Side-chain swaps in a minibinder against ribonuclease HII

The target was ribonuclease HII from an unclassified Campylobacter, possibly a single domain of the enzyme.

Target sequence: MIGIDEAGRGAFAGPLVLAACKLKININELNDSKKLSAKKRENLYEIIKQNSDYLVVFVDNEYIDLNGIRAAYQKALGEIIEHFEKDELLFDGNTDYGMGIKTLINADEIEPCVMAASILAKVSRDNFMANLDDNLYDYKSHKGYGTKTHIEAIKIHGLSLLHRRSFCAKYSR

Starting sequence of the 72-residue binder: MRRRRVVARRTERVRSPRTGEEQPITVLELVDEEGGITELIRPATDEEMRQPNDDDLDPALANSRLFRALLR

In silico complex, binder last:
Amino acid sequence: MIGIDEAGRGAFAGPLVLAACKLKININELNDSKKLSAKKRENLYEIIKQNSDYLVVFVDNEYIDLNGIRAAYQKALGEIIEHFEKDELLFDGNTDYGMGIKTLINADEIEPCVMAASILAKVSRDNFMANLDDNLYDYKSHKGYGTKTHIEAIKIHGLSLLHRRSFCAKYSR
Amino acid sequence: MRRRRVVARRTERVRSPRTGEEQPITVLELVDEEGGITELIRPATDEEMRQPNDDDLDPALANSRLFRALLR
Repeated sequence: MIGIDEAGRGAFAGPLVLAACKLKININELNDSKKLSAKKRENLYEIIKQNSDYLVVFVDNEYIDLNGIRAAYQKALGEIIEHFEKDELLFDGNTDYGMGIKTLINADEIEPCVMAASILAKVSRDNFMANLDDNLYDYKSHKGYGTKTHIEAIKIHGLSLLHRRSFCAKYSR
Repeated sequence: MRRRRVVARRTERVRSPRTGEEQPITVLELVDEEGGITELIRPATDEEMRQPNDDDLDPALANSRLFRALLR
């Protein structure tokens, strides 16, 4: 079984990230349905990378603006289907975006490989946002999401090249 | 899925700041026929570890935000 999950669906800036993960070992902390702390997610991120076959796919904000969020999912899922056996895939949620893969609502709470994929997607995206060369929007704090602080920065500085204009252009006027 | 091309590939040993363990990682930048860009991260293959960069790729398109973020 190969788990899929995403991060950054609703963000005002930065990429949509999907991850797929096939675990090579049993990682006991992934069997716990309780919410993980940020520190524990970072620990598991390193353990998962060392003990899985995985793919992390970044679809940038420009693609999302040009084609829409559905097409961005389809593009990322297409790369995952190219890398892994389609019949072994399980995507967290209620839609496969027409890609012909299995889905399960709350799969990240049920299947350890989906929880692993969730960690890969979130930590990879958070690291990308935190390492941007940015002194205007403070992406390391809000990871591109539409917090009050982020909206205030947009009102002052306008939209950057990383912003999803279709999601947030109204705040720059 | 549309045909796409690999326009940049970089393979590096990335050291975990927490464990000190090194892990060989490959980063790819792909461009489709309409100019859409995606970037991939996966474990490096043994072959990629022998040739960590591909000199035949188009260098004008090898400007990945992800490569820059990982190499800082």

However plausible they seem, the structures and binding effects described here were all computed, not measured.

The first mutant combined S16D, E21M and Q23L, and its predicted effect was strongly negative. In the starting design, the binder's Ser16 had rested against target Glu46. On the binder's second strand, Glu21 had hydrogen-bonded to target Gln50, and Gln23 had lain against Lys49 and Gln50. The mutant could not be placed reliably on the target. Setting an aspartate beside a glutamate, while offering greasy side chains to a polar patch, may have been responsible, but the swaps were not tested separately.

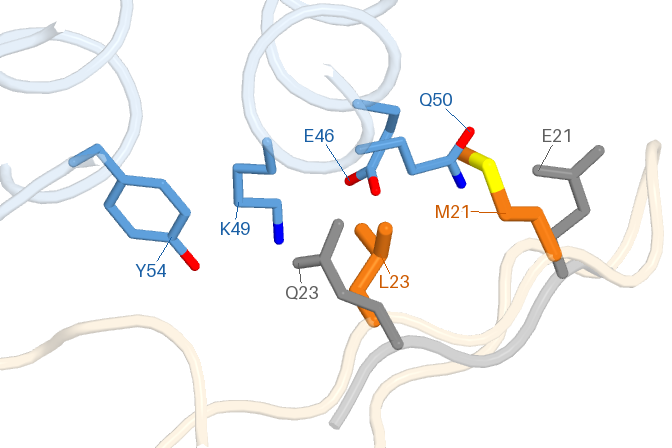
E21M and Q23L laid onto the earlier pose near target Glu46, Lys49 and Gln50, with old side chains gray, new ones orange and target residues blue. Throughout, dashed lines are the polar contacts of just the one model drawn; the text counts only contacts that most of the models share.

With I25L and L40D, the design became far less likely to bind, by the model. Binder Ile25 had only grazed target Lys49 and Tyr54, whereas Leu40, on the third strand, had nestled against Leu55, Val57 and Glu79. No dependable complex emerged. Aspartate was the likelier culprit, since it would bring a negative charge to two hydrophobic side chains and an acid.

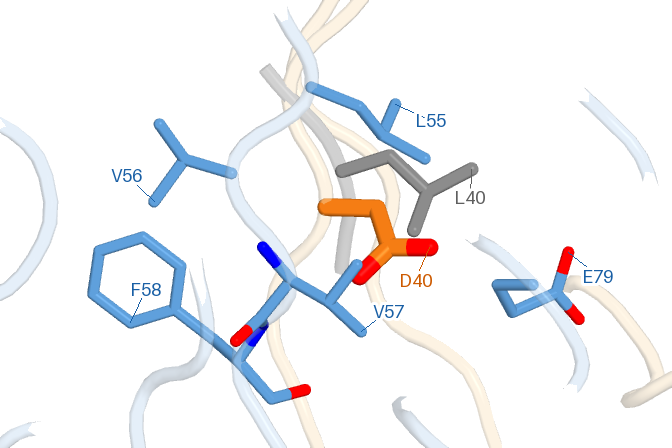
L40D laid onto the earlier pose, with target Leu55, Val57 and Glu79.

Pairing L40R with I41V was also predicted to be very damaging. The binder's Ile41 had formed a backbone hydrogen bond with target Val56 and leaned its side chain on Phe58, and valine would cover less of that ring. Arginine at position 40 might in principle have paired with target Glu79, yet no convincing binding mode was found. The loss of leucine's hydrophobic contact probably mattered more than the sign of the charge replacing it.

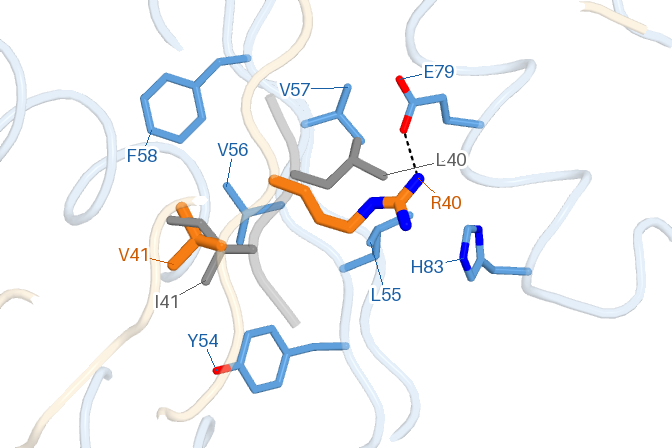
L40R and I41V with target Leu55, Val56, Val57, Phe58 and Glu79.

R18Y and I41R together were expected to hurt badly. Arg18, in a binder loop, had hydrogen-bonded to target Asn43, and the mutant exchanged this flexible donor for a rigid ring. It also put a charge where Ile41 had met target Phe58. The model could not settle on a placement, so either loss, or both, could have been the cause.

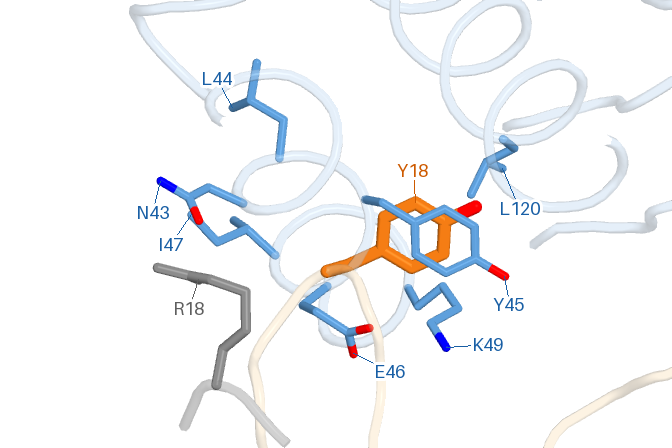
R18Y laid onto the earlier pose near target Asn43, Glu46 and Lys49.

The next mutant carried E21A and P43I, and the modelled interface deteriorated sharply. Alanine could not reproduce the hydrogen bond from binder Glu21 to target Gln50. Pro43, on the binder's third strand, had sat against target Tyr54, and proline rings often stack well on aromatic ones. Isoleucine kept the hydrophobic character without the ring or its restraint on the backbone, which may have contributed to the lack of a credible complex.

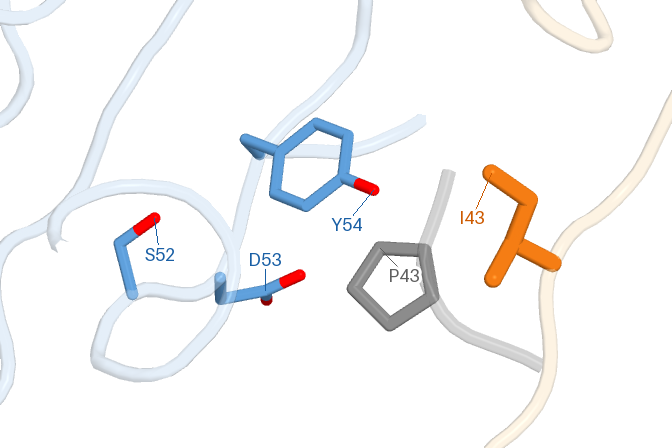
P43I laid onto the earlier pose beside target Ser52, Asp53 and Tyr54.

When I37V and E39A were made in the third strand, the modelled interface improved. The binder's Ile37 had only brushed target Phe58 and Asp60, but Val37 formed hydrogen bonds to Asp60, including one between the two backbones. Ala39 kept the backbone bond to Phe58 that Glu39 had made. Elsewhere, binder Thr19 gained a hydrogen bond to target Gln50 and the backbone of Glu34 gained one to Asn67, while Met1 lost touch with target Gly78 and Ser16 loosened from Glu46. Smaller side chains, and one less acid near Asp60, may have let the strands pair over a longer stretch, though neither swap could be credited alone. This mutant became the incumbent, the design from which further mutants were made and against which they were judged.

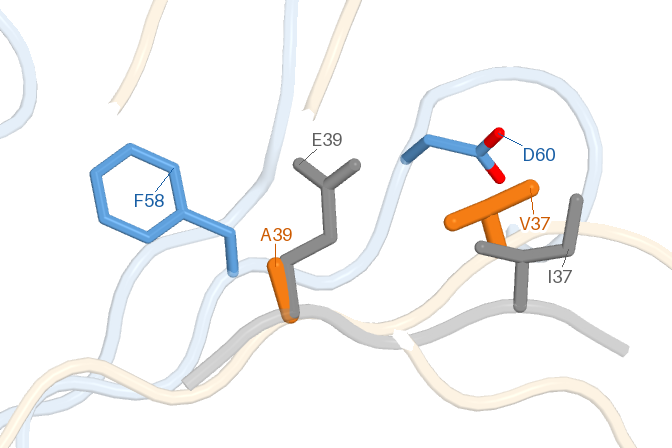
E39A and I37V alongside target Phe58 and Asp60.

E34K with L66Y was predicted to be tolerated, leaving the design about where it stood. In a binder loop, Lys34 gave up the glutamate's hydrogen bond to target Tyr63 but retained the backbone bond to Asn67. On the binder's second helix, Tyr66 reached target Phe58 and Asp60 as well as Phe128, which leucine had already touched. The bond from binder Thr19 to Gln50 disappeared. Wider aromatic contact may have offset the lost hydrogen bonds, and the incumbent was retained.

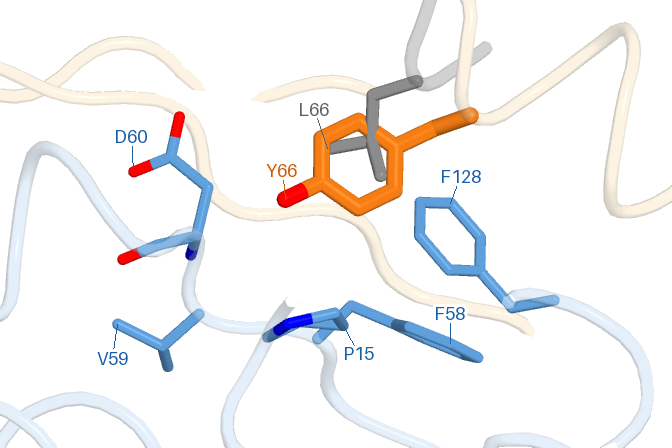
L66Y among target Pro15, Phe58, Asp60 and Phe128.

A mutant bearing G35D, G36V and P43A was much less likely to bind, according to the model. The binder's two glycines had skimmed the target, Gly35 near Tyr63, Leu66 and Asn67, and Gly36 near Asp60, Glu62, Tyr63 and Leu66. Glycine permits close approach and unusual backbone angles, so added side chains may have crowded the target or strained the start of the third strand. The proline facing target Tyr54 was gone too, and the complex could no longer be modelled with any certainty.

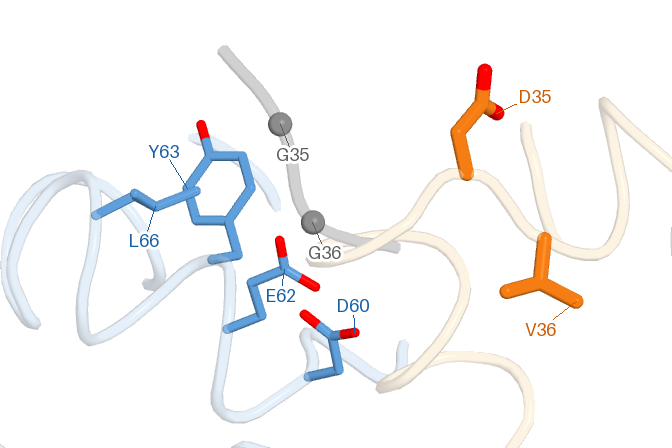
G36V and G35D laid onto the earlier pose near target Asp60, Glu62, Tyr63 and Leu66.

For R18K, E34A and P43I, the predicted effect was again heavily negative. Lysine preserved the charge of binder Arg18 but not the guanidinium group available to target Asn43, and Ala34 could not hydrogen-bond to Tyr63. That bond had seemed dispensable in the E34K mutant, so the failure to find a stable placement pointed more toward the changes at Arg18 and Pro43.

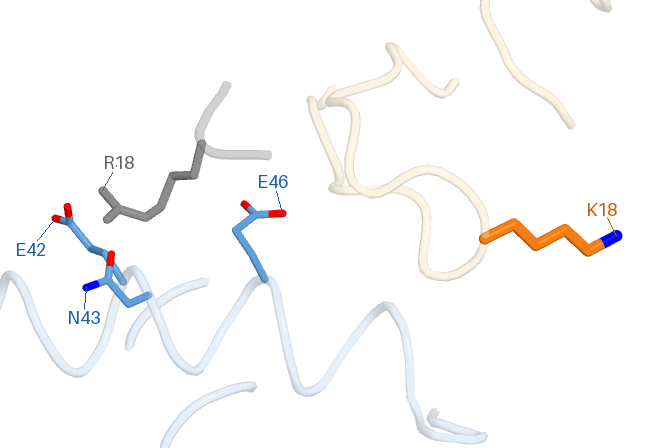
R18K laid onto the earlier pose near target Glu42, Asn43 and Glu46.

Combining R4M, D32E and P43F was expected to hurt. The binder adopted a different pose, in which Met4 had no lasting partner to replace the salt bridge from Arg4 to target Glu79. Glu32 paired with target Lys49 where Asp32 had paired with Lys75, and Phe43 lay against Glu62 and Leu66, away from Tyr54. A bulky ring may not have fitted the proline's place, although three simultaneous swaps left the cause of the move open.

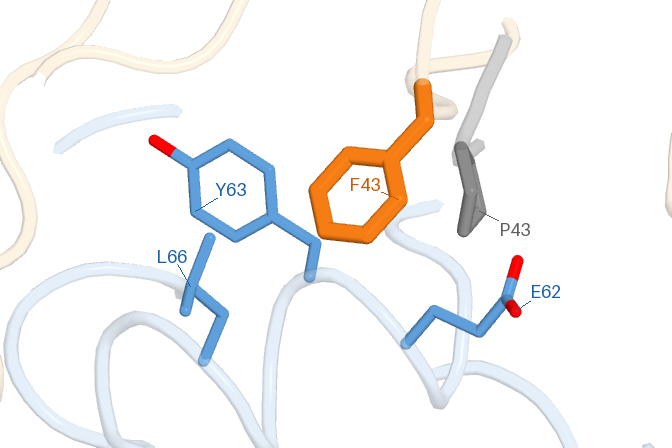
P43F with target Glu62, Tyr63 and Leu66, the old binder laid onto the new pose.

The modelled interface deteriorated with S16H and G35E. Binder His16 found no consistent partner, where serine had been at the fringe of target Glu46 and Gln50. Glu35 made new contacts, hydrogen-bonding to the backbone of target Tyr63 and to Asn67 and touching Leu66. But the binder shifted, and its Arg4, Arg18 and Thr19 lost their holds on Glu79, Asn43 and Gln50. Its Glu33 gained a salt bridge to target Lys75, but its Arg3 came near that same positive charge. Local gains had apparently been paid for across the rest of the interface.

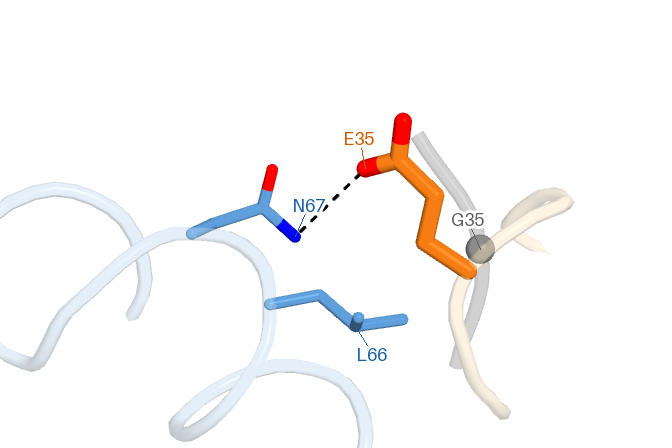
G35E beside target Leu66 and Asn67.

A39M and R72Y left the predicted binding essentially unchanged. Binder Met39 kept the backbone bond to target Phe58 and added side-chain contact with it, while the backbone of the terminal Tyr72 bonded to Asn131. Against this, binder Leu66 left target Phe128 and Arg2 approached the like-charged Lys75. Position 39 thus seemed not to require a small residue, but the incumbent stayed.

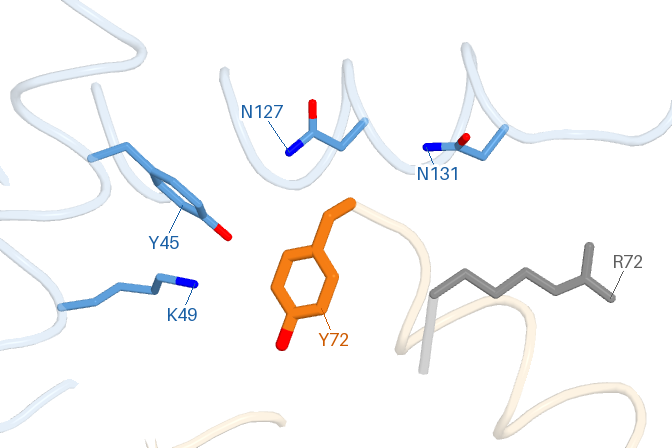
R72Y with target Tyr45, Lys49, Asn127 and Asn131, the old binder laid onto the new pose.

The trio R4Q, D32E and R42K was predicted to be tolerated, without displacing the incumbent. Binder Gln4 lost the salt bridge to target Glu79, Glu32 maintained the one to Lys75 and also touched Tyr63, and Lys42 lay against Leu55 as arginine had. Since losing Arg4 and lengthening Asp32 cost little here, P43F became the main suspect for the earlier change of pose.

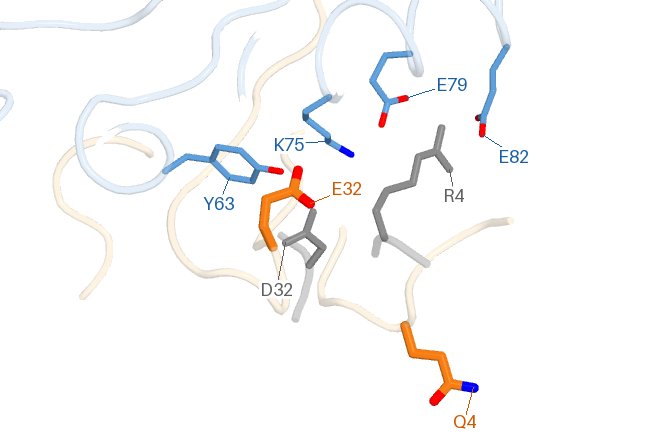
D32E and R4Q with target Tyr63, Lys75, Glu79 and Glu82.

Q23H with L40P was predicted to be severely damaging. In the incumbent, binder Gln23 had hydrogen-bonded to the backbone of target Lys49, a bond that the shorter histidine might not reach. Proline removed the leucine lying against target Leu55, Val57 and Glu79, and was also liable to distort the pairing strand. As with the other replacements of Leu40, the model produced no trustworthy complex.

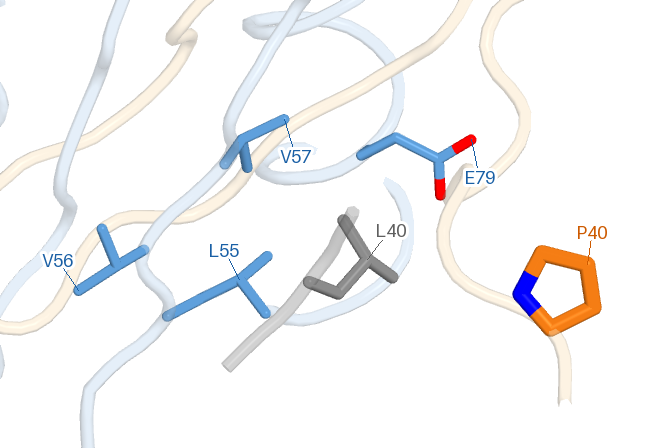
L40P laid onto the earlier pose, with target Leu55, Val56, Val57 and Glu79.

R2S, V14R and M49I were predicted to be advantageous, and this mutant became the incumbent. The three positions, in a loop, the first strand and the first helix of the binder, made no persistent target contact before or after. Elsewhere, binder Pro17 settled against target Glu46, Gln23 hydrogen-bonded to Lys49, and Arg65 formed a salt bridge with Glu62. Val37 lost one of its bonds to target Asp60, and Arg42 left Leu55. The swaps may have acted through the binder's fold or charge distribution, but their own contacts did not explain the gain.

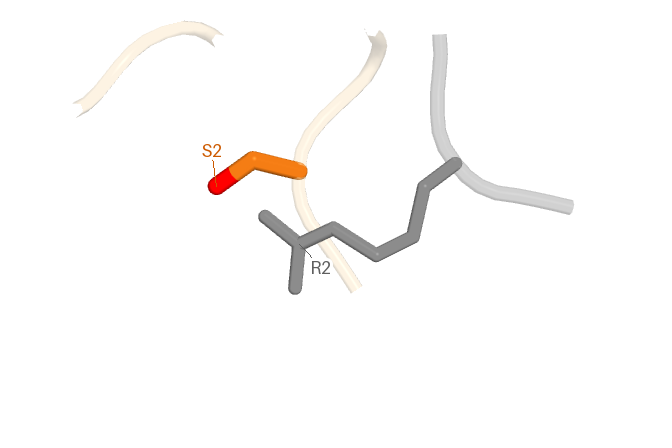
R2S with the old binder laid onto the new pose, and no target residue near enough to be drawn.

This mutant was the best design overall. It carried R2S, V14R, I37V, E39A and M49I, had a confidently modelled interface, and was predicted to be far more likely to bind than the starting design.

Its sequence was: MSRRRVVARRTERRRSPRTGEEQPITVLELVDEEGGVTALIRPATDEEIRQPNDDDLDPALANSRLFRALLR

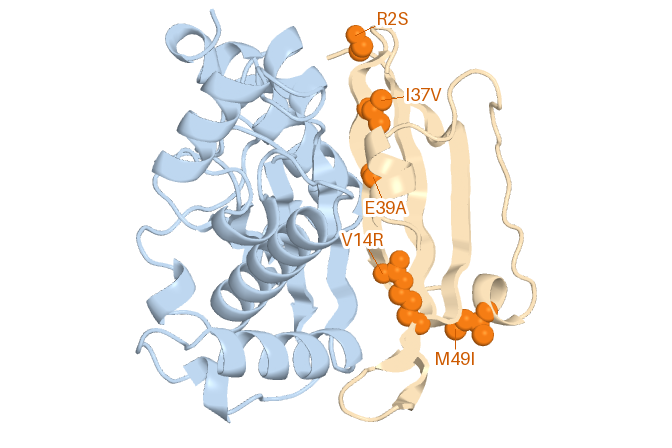
The whole final complex, with the target pale blue, the binder pale orange and side chains that differ from the start as orange spheres.

Above all, the predictions favored a binder strand whose positions 37, 39 and 41 paired through their backbones with target Asp60, Phe58 and Val56. They favored valine at 37 together with alanine or methionine at 39, leucine at 40 against target Leu55 and Val57, isoleucine at 41 against Phe58, and proline at 43 against Tyr54. Hydrophobic residues on the binder's second helix, Leu66, Ala69 and Leu70, covered the patch around target Phe58 and Phe128. At the edges, polar partners suited the modelled interface: binder Thr19 and Gln23 for target Gln50 and Lys49, and Arg65 for Glu62. The salt bridge from binder Arg4 to Glu79 appeared optional.

The predictions argued against a charge or proline at binder position 40, replacing Pro43, adding a side chain at Gly35 or Gly36, and disturbing Arg18, Glu21, Gln23 or Ile41. Because every mutant combined several swaps, these warnings were inferences, best supported at Leu40 and Pro43, where three different replacements each appeared only in mutants predicted to bind less well.